User: I want to learn what makes a binder better against the DUF6883 domain-containing protein from a Solirubrobacterales bacterium. The starting design is an 85-residue minibinder.
Target sequence: MAWPPKIGELLPRAEDAYGVHEKLAGYSLNLDHPGPGKKAEGFARVLAITAEDLAHVAEVLLRGIRTTSVSRVRSAGQYGFHCEVIVPVRGLRDRADRVASVLTAWQIRHDGDPPRLITAYIVSRVE
Starting binder sequence: NRIKRIIEELMREAFELYKAYASGRMSKEELKRRLRALVIRAREVARAYGDDEALAEFIDYIVYDGGFEDIIDEDEELYDFIYSD

Structure prediction before any mutation:
């Protein structure tokens, strides 16, 4: 496993990724988030995905990062590296014929550490 | 816990900056200057309490969750400043 993480390679220890349910519940799918984060509105509008679909979305993201290569790597100073993986996510219900690209960002503090989810949101492309 | 309260207040200040910028009351350059100042304050608080995780929570909020994503994505110097020492 190479360190630091590299664009075009899989996220190191993707199978051990964590913090996903917590971040989705508290922010990405939370319409009541107190800040300007409109990410939950995007999921609902574009893919018909809401907080009730948390377990489904978590599974799709966790599966997707095991097979989708890292698209961006940035140094995060003492926090190691931030890696972006853009995961295709199919909509639900009346949006089931849509697939959107969901940016997921992961922090890996040290060589050998599992990635922790920082954020997840729809980038503006529907494919 | 006291550092959590301080960090939450800093996030609230960041949201006020976002609202001022989004409504046209603040220029992009002034917003960037204010964001740098907030990060400096967060670093000082984190050092005072010896709590690097509280700092990480705040700077992750600024970069990814606070509404500044596009500004920071186009300004690598600001990103590097936020995650620097």
């Amino acid at each position: 496993m190479a360190w630091p993480p590299k664009i075009g390679e899989l996220l190191p220890r993707a199978e051990d990724a964590y913090g996903v349910h917590e971040k989705l519940a508290g922010y990405s799918l939370n319409l009541d988030h107190p800040g300007p984060g409109k990410k939950a509105e995007g999921f609902a509008r574009v893919l018909a995905i809401t907080a009730e679909d948390l377990a489904h979305v978590a599974e799709v993201l966790l599966r997707g990062i095991r097979t989708t290569s890292v698209s961006r790597v940035r140094s995060a100073g003492q926090y190691g590296f931030h890696c972006e993986v853009i995961v295709p996510v199919r909509g639900l219900r009346d949006r089931a014929d849509r697939v959107a690209s969901v940016l997921t960002a992961w922090q890996i503090r040290h060589d050998g550490d599992p990635p922790r989810l920082i954020t997840a949101y729809i980038v503006s492309r529907v494919e | 816990n006291r550092i959590k309260r301080i960090i939450e207040e800093l996030m609230r200040e960041a949201f006020e900056l976002y609202k001022a910028y989004a409504s046209g009351r603040m220029s992009k350059e002034e917003l960037k200057r204010r964001l740098r100042a907030l990060v400096i304050r967060a670093r000082e608080v984190a050092r005072a309490y010896g709590d690097d995780e509280a700092l990480a929570e705040f700077i992750d909020y600024i970069v990814y969750d606070g509404g500044f994503e596009d500004i920071i994505d186009e300004d690598e110097e600001l990103y590097d400043f936020i995650y620097s020492d």
How does it sit?

Reply: Every structure and outcome here is computed; none is measured. In the model, helix 3 does most of the work. Its D52, E53, A56, I59, D60, Y64 and D65 run across the target's strands, meeting Y79, R109, R116, I118, H82 and K23. Helix 1 rests F15 and Y18 on the target's loop at G35 and P36. Helix 4 offers E69 to K39 and D73 to R72. Helix 5 places Y79 by R74 and S75, and Y83 against A76 and H82.

User: The starting design is the first incumbent, then. Take D65->T. The binder's D65 has a salt bridge with the target's K23, packs against Y27 and hydrogen-bonds to T119. What does the mutant do?

Reply: It is inferior by the score, so the starting design stays. The model gives no pose for T65 that can be trusted, so there are no new contacts to read. One likely factor is charge: threonine cannot offer K23 a negative partner.

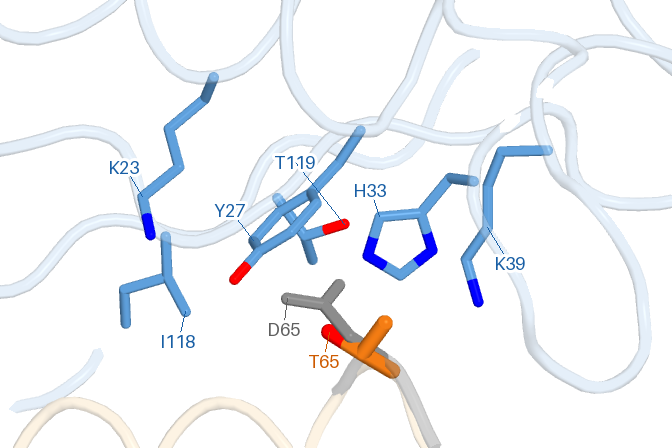
Close-up of D65->T, with the old side chain gray, the new one orange and target residues including K23, Y27 and T119 blue. Only one of the repeated predictions is pictured each time, with dashes for its possible hydrogen bonds; the text goes by what most predictions agree on, which may be fewer bonds.

User: Next is D60->N, also in helix 3. D60 forms a salt bridge with the target's R116 and packs on I118. Does giving up that charge matter?

Reply: The mutant scores above the incumbent and replaces it. N60 still packs on I118 but has no salt bridge. Around it, the binder's E53 now pairs with R116 and D52 with R109, while Y64 loses its backbone hydrogen bond to K39. Perhaps a neutral side chain suits this spot because neighbouring acids can serve the arginines.

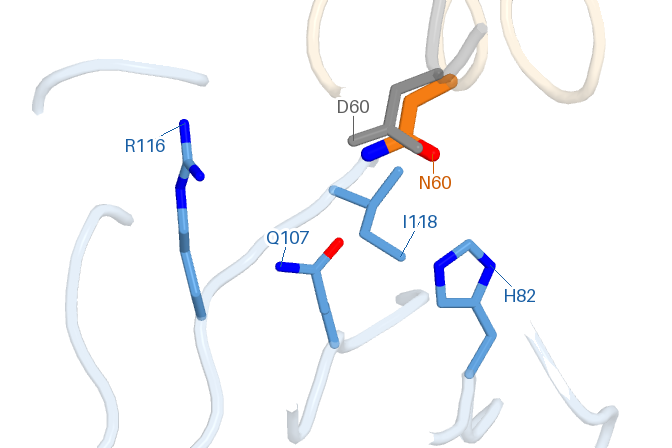
Close-up of D60->N, with the target's H82, Q107, R116 and I118.

User: With N60 in place, consider A56->N. A56 packs on the target's Y79, and its backbone hydrogen-bonds to that same residue.

Reply: This replacement is predicted to be advantageous, and the mutant becomes the incumbent. N56 still packs on Y79. It loses the backbone hydrogen bond but gains one to Q107. N60 now hydrogen-bonds to Q107 too, and Y64 recovers its backbone bond to K39. The likely benefit is a polar side chain facing a polar glutamine, which alanine cannot match.

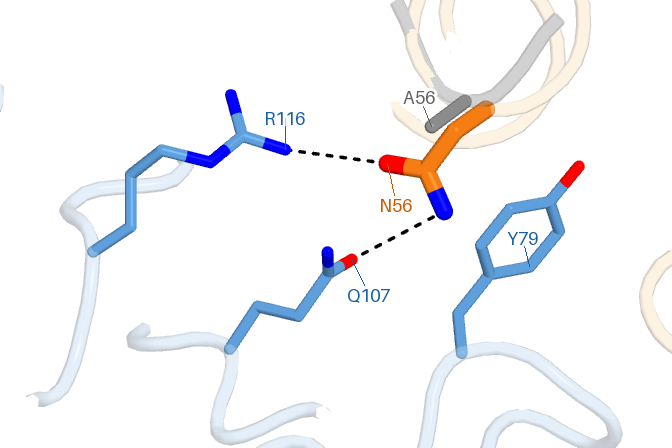
Close-up of A56->N, with the target's Y79, Q107 and R116.

User: What if the same position carries a charge, N56->E? N56 touches the target's Y79 and Q107, and R109 and R116 are close by.

Reply: The mutant scores below the incumbent, which stays. E56 keeps both old contacts and adds salt bridges with R109 and R116. However, D52 loses its salt bridge with R109, E53 loses its own with R116, and N60 lets go of Q107. The new acid seems to take over charge pairs that already existed rather than add to them.

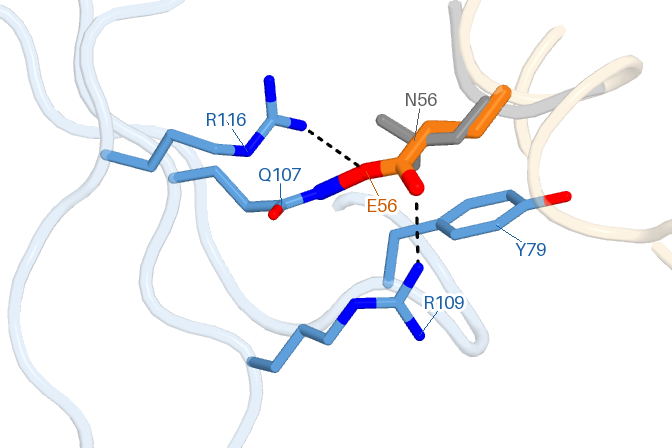
Close-up of N56->E, with the target's Y79, Q107, R109 and R116.

User: Now a triple: E8->A + N56->L + N60->D. E8 has no steady contact with the target. N56 packs on Y79 and bonds to Q107; N60 bonds to Q107 and packs on I118.

Reply: The combination is predicted to be badly damaging, so the incumbent holds. A8 still touches nothing steadily. L56 packs on Y79 and Q107 without a hydrogen bond, and D60 regains a salt bridge with R116. D52 loses both its backbone bond to Y79 and its salt bridge with R109, and E53 loses R116. Leucine's lack of polarity beside Q107 may contribute, but the three replacements cannot be separated here.

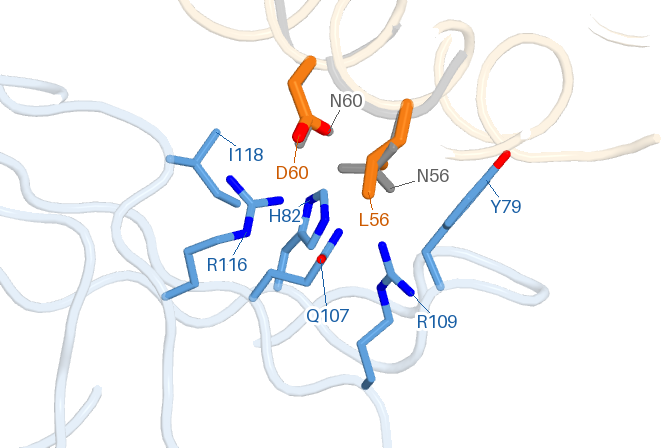
Close-up of N56->L and N60->D, with target residues including Y79, Q107, R116 and I118.

User: Back to a single replacement, D52->P. D52 makes a backbone hydrogen bond to the target's Y79 and a salt bridge with R109.

Reply: It is predicted to be tolerated: the score hardly moves, and the incumbent stays. P52 keeps the backbone bond to Y79, but the salt bridge with R109 goes, as proline has no charge. E53 also loses R116, and N60 loses Q107. The contacts alone don't explain why so many losses cost so little.

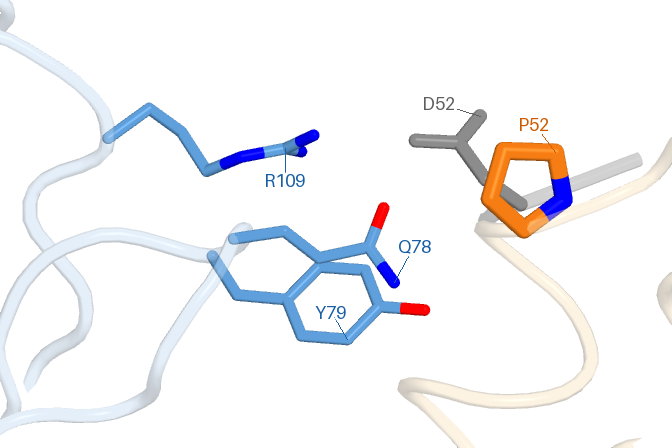
Close-up of D52->P, with the target's Q78, Y79 and R109.

User: Then try that proline in company: M11->F + D52->P + E53->M. M11 only grazes the target's Y27, D52 is as before, and E53 forms a salt bridge with R116.

Reply: This mutant is superior by the score and becomes the incumbent. F11 has no steady contact. P52 keeps its backbone bond to Y79, M53 packs on R109, and the binder's E57 takes up the salt bridge with R116. The binder's Y79 stops packing on S75. Since D52->P alone is neutral, the gain probably needs M11->F, E53->M or the combination; which one remains open.

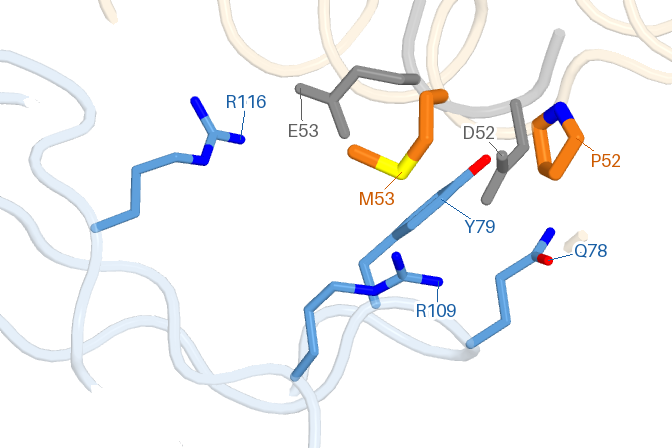
Close-up of D52->P and E53->M, with the target's Q78, Y79, R109 and R116.

User: Does position 53 need methionine in particular? Take M53->L, where M53 packs on the target's R109.

Reply: Leucine scores level with it, so the incumbent is kept. L53 makes only light contact with R109, while the binder's Y79 packs on S75 again. Both side chains are uncharged and nonpolar, which may be why the exchange is neutral.

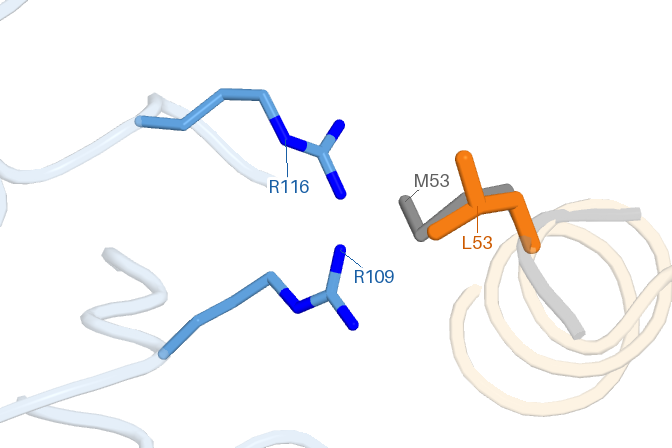
Close-up of M53->L, with the target's R109 and R116.

User: Another triple: Y18->Q + G67->S + Y83->E. Y18 packs on the target's P36, G67 lightly touches P36, and Y83 packs on A76 and H82.

Reply: The mutant is far inferior by the score, and the incumbent remains. Q18 loses steady contact, and S67 only brushes K39. E83 packs on A76, hydrogen-bonds to H82 and pairs backbone to backbone with G77. Elsewhere F15 leaves P36, I59 leaves the target's Y79, and Y64 swaps H82 for E84. Losing two aromatic rings is a plausible cause, though the trial can't apportion blame.

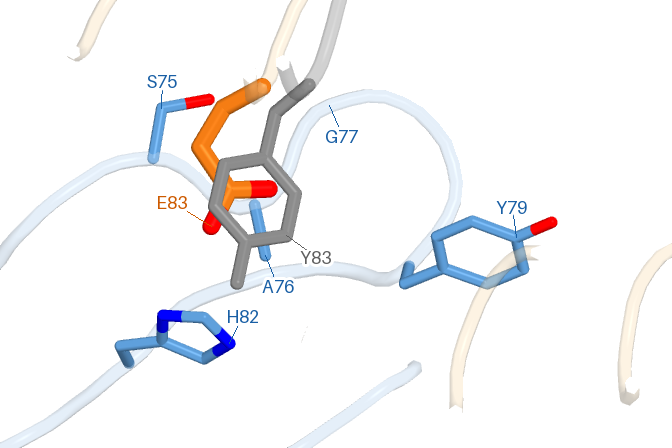
Close-up of Y83->E, with the target's S75, A76, G77, Y79 and H82.

User: Can position 83 be examined alone? Y83->D takes away the same tyrosine, which packs on A76 and H82.

Reply: Alone, it is still predicted to be severely damaging, and the incumbent stands. D83 makes the same kinds of contact as E83 did: packing on A76, a hydrogen bond to H82 and a backbone pair with G77. I59 again loses the target's Y79, and Y64 again turns from H82 to E84. The likely shortfall is the aromatic ring, which new hydrogen bonds don't replace.

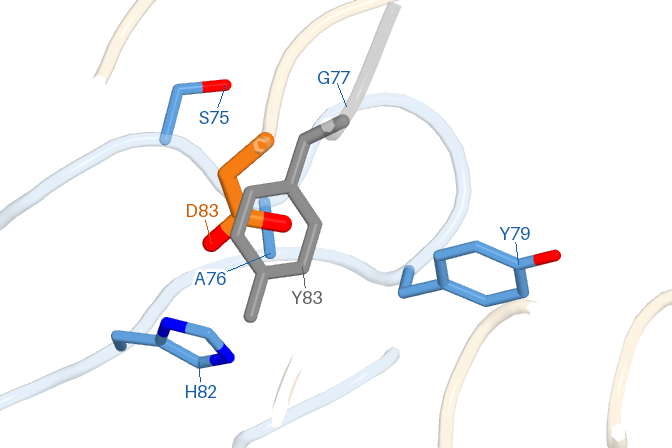
Close-up of Y83->D, with the target's S75, A76, G77, Y79 and H82.

User: Helix 5 has a second tyrosine. What about Y79->M? The binder's Y79 packs on the target's R74 and hydrogen-bonds to the backbone of S75.

Reply: That mutant scores far below the incumbent, which is retained. M79 still packs on R74 but loses the bond to S75, as methionine has no hydroxyl. I59 loses the target's Y79, N60 exchanges Q107 for H82, and Y64 exchanges H82 for E84.

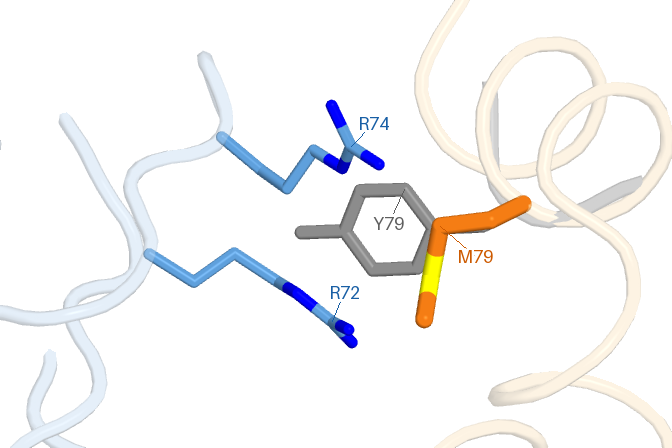
Close-up of Y79->M, with the old binder laid onto the new pose and the target's R72 and R74.

User: Position 60 deserves a second look in this newer background. N60->D restores the original acid; N60 currently bonds to Q107 and packs on I118.

Reply: It is predicted to be heavily damaging, so N60 stays. D60 keeps both contacts and even adds a salt bridge with R116. In exchange, E57 loses its salt bridge with R116, and I59 stops packing on the target's Y79. As with E56, the acid appears to displace an existing partner of the arginine.

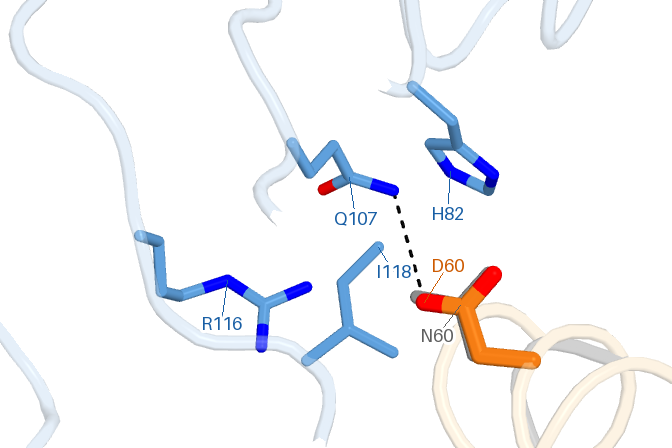
Close-up of N60->D, with the target's H82, Q107, R116 and I118.

User: Would a polar residue serve better than methionine in helix 5? Y79->Q replaces the tyrosine that reaches R74 and S75.

Reply: No, this one too is far inferior by the score, and the incumbent is unchanged. Q79 has no steady contact at all. F11 now packs on Y27, R12 on P34, and E57 pairs with K23, but P52 loses its backbone bond to the target's Y79, Y64 loses H82 and D65 loses K23. Polarity without the aromatic ring seems not to be enough.

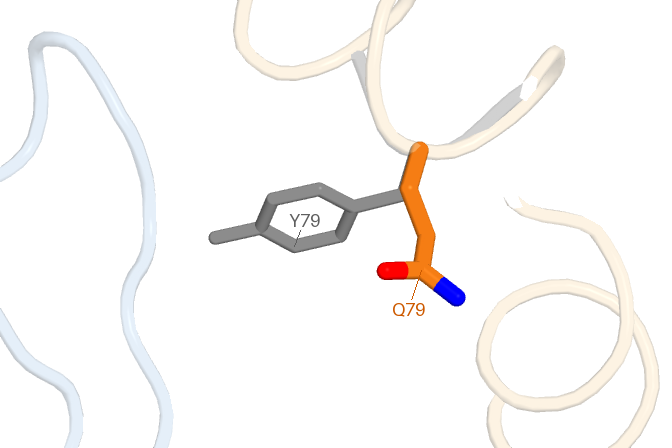
Close-up of Y79->Q, with the old binder laid onto the new pose and no target residue near enough to be drawn.

User: And the binder's tail, D85->S? D85 only grazes the target's Q78.

Reply: The score stays essentially flat, and the incumbent is kept. S85 grazes Q78 just as lightly. A residue with so little contact probably has little to lose.

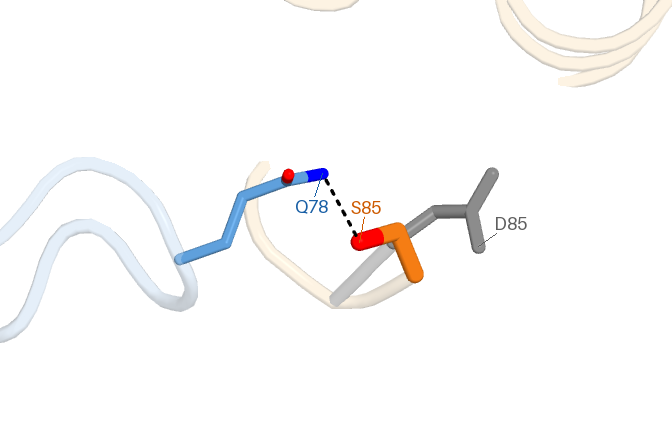
Close-up of D85->S, with the target's Q78.

User: If aspartate fails at 60, does a small neutral residue do? N60->S changes the side chain that bonds to Q107 and packs on I118.

Reply: It scores far below the incumbent, so asparagine remains. S60 only skims Q107 and I118, although Y83 now packs on the target's Y79. Serine is polar and uncharged but shorter, so it probably reaches too little.

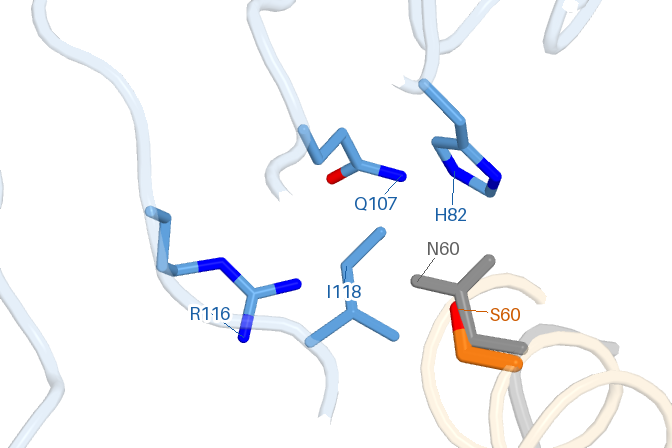
Close-up of N60->S, with the target's H82, Q107, R116 and I118.

User: One more combination: E57->D + Y61->M + D73->T. E57 forms a salt bridge with R116, Y61 lightly touches P36, and D73 has salt bridges with R72 and R74.

Reply: Together they are predicted to be strongly damaging, and the incumbent survives. D57 pairs with K23 and R116, M61 packs on Y27, and T73 merely skims R74. Y18 loses P36, P52 its backbone bond to Y79, and N60 its bond to Q107. Losing the negative charge at 73 may hurt, but no replacement is isolated.

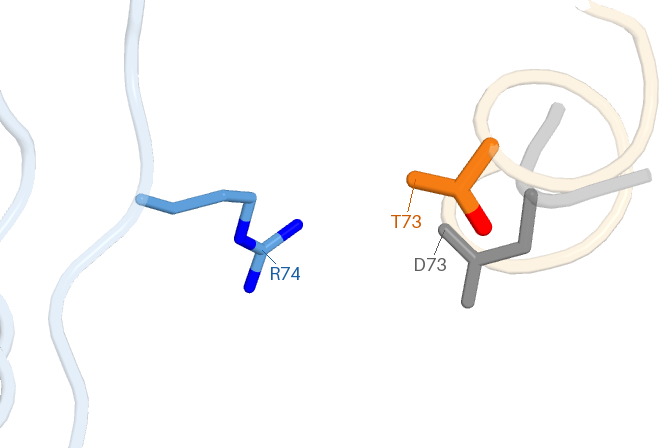
Close-up of D73->T, with the old binder laid onto the new pose and the target's R74.

User: So which design comes out on top, and what does it teach?

Reply: The best is the mutant carrying M11->F + D52->P + E53->M + A56->N + D60->N, far superior to the start by the score.
Final binder sequence: NRIKRIIEELFREAFELYKAYASGRMSKEELKRRLRALVIRAREVARAYGDPMALNEFINYIVYDGGFEDIIDEDEELYDFIYSD

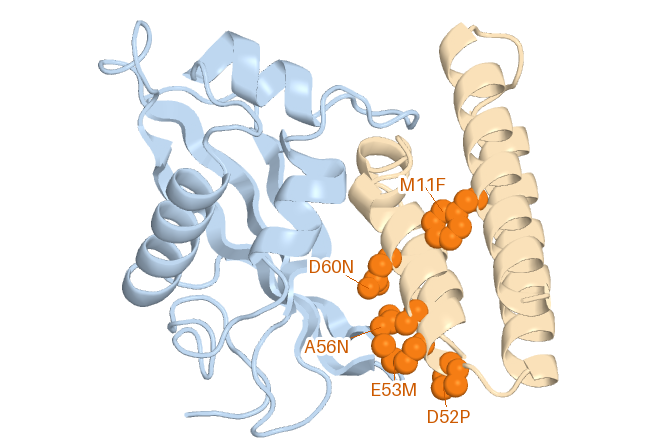
The whole final complex, with the target pale blue, the binder pale orange and the side chains that differ from the start as orange spheres.

User: What does this target want from a binder?

Reply: The predictions favor a helix 3 with neutral amides at its centre. Asparagine at 56 and 60 meets Q107, with Y79 and I118 alongside; avoid acids at either position, and serine at 60. Keep an acid at 65 for K23. Position 53 accepts methionine or leucine near R109, and proline at 52 is tolerated.

In helix 5, keep tyrosine at 79 for R74 and S75, and at 83 for A76 and H82; every replacement tried there scores far worse. Y18 on P36, E57 by R116 and D73 by R72 and R74 look worth keeping, but they were changed only in combinations, so that advice is tentative. F15, I59, Y64 and E69 also make contacts in the model, though none was varied.

The broader lesson is that an added salt bridge isn't automatically a gain. At 56 and 60, new acids pair with arginines while neighbouring acids lose them, and the predicted result is worse.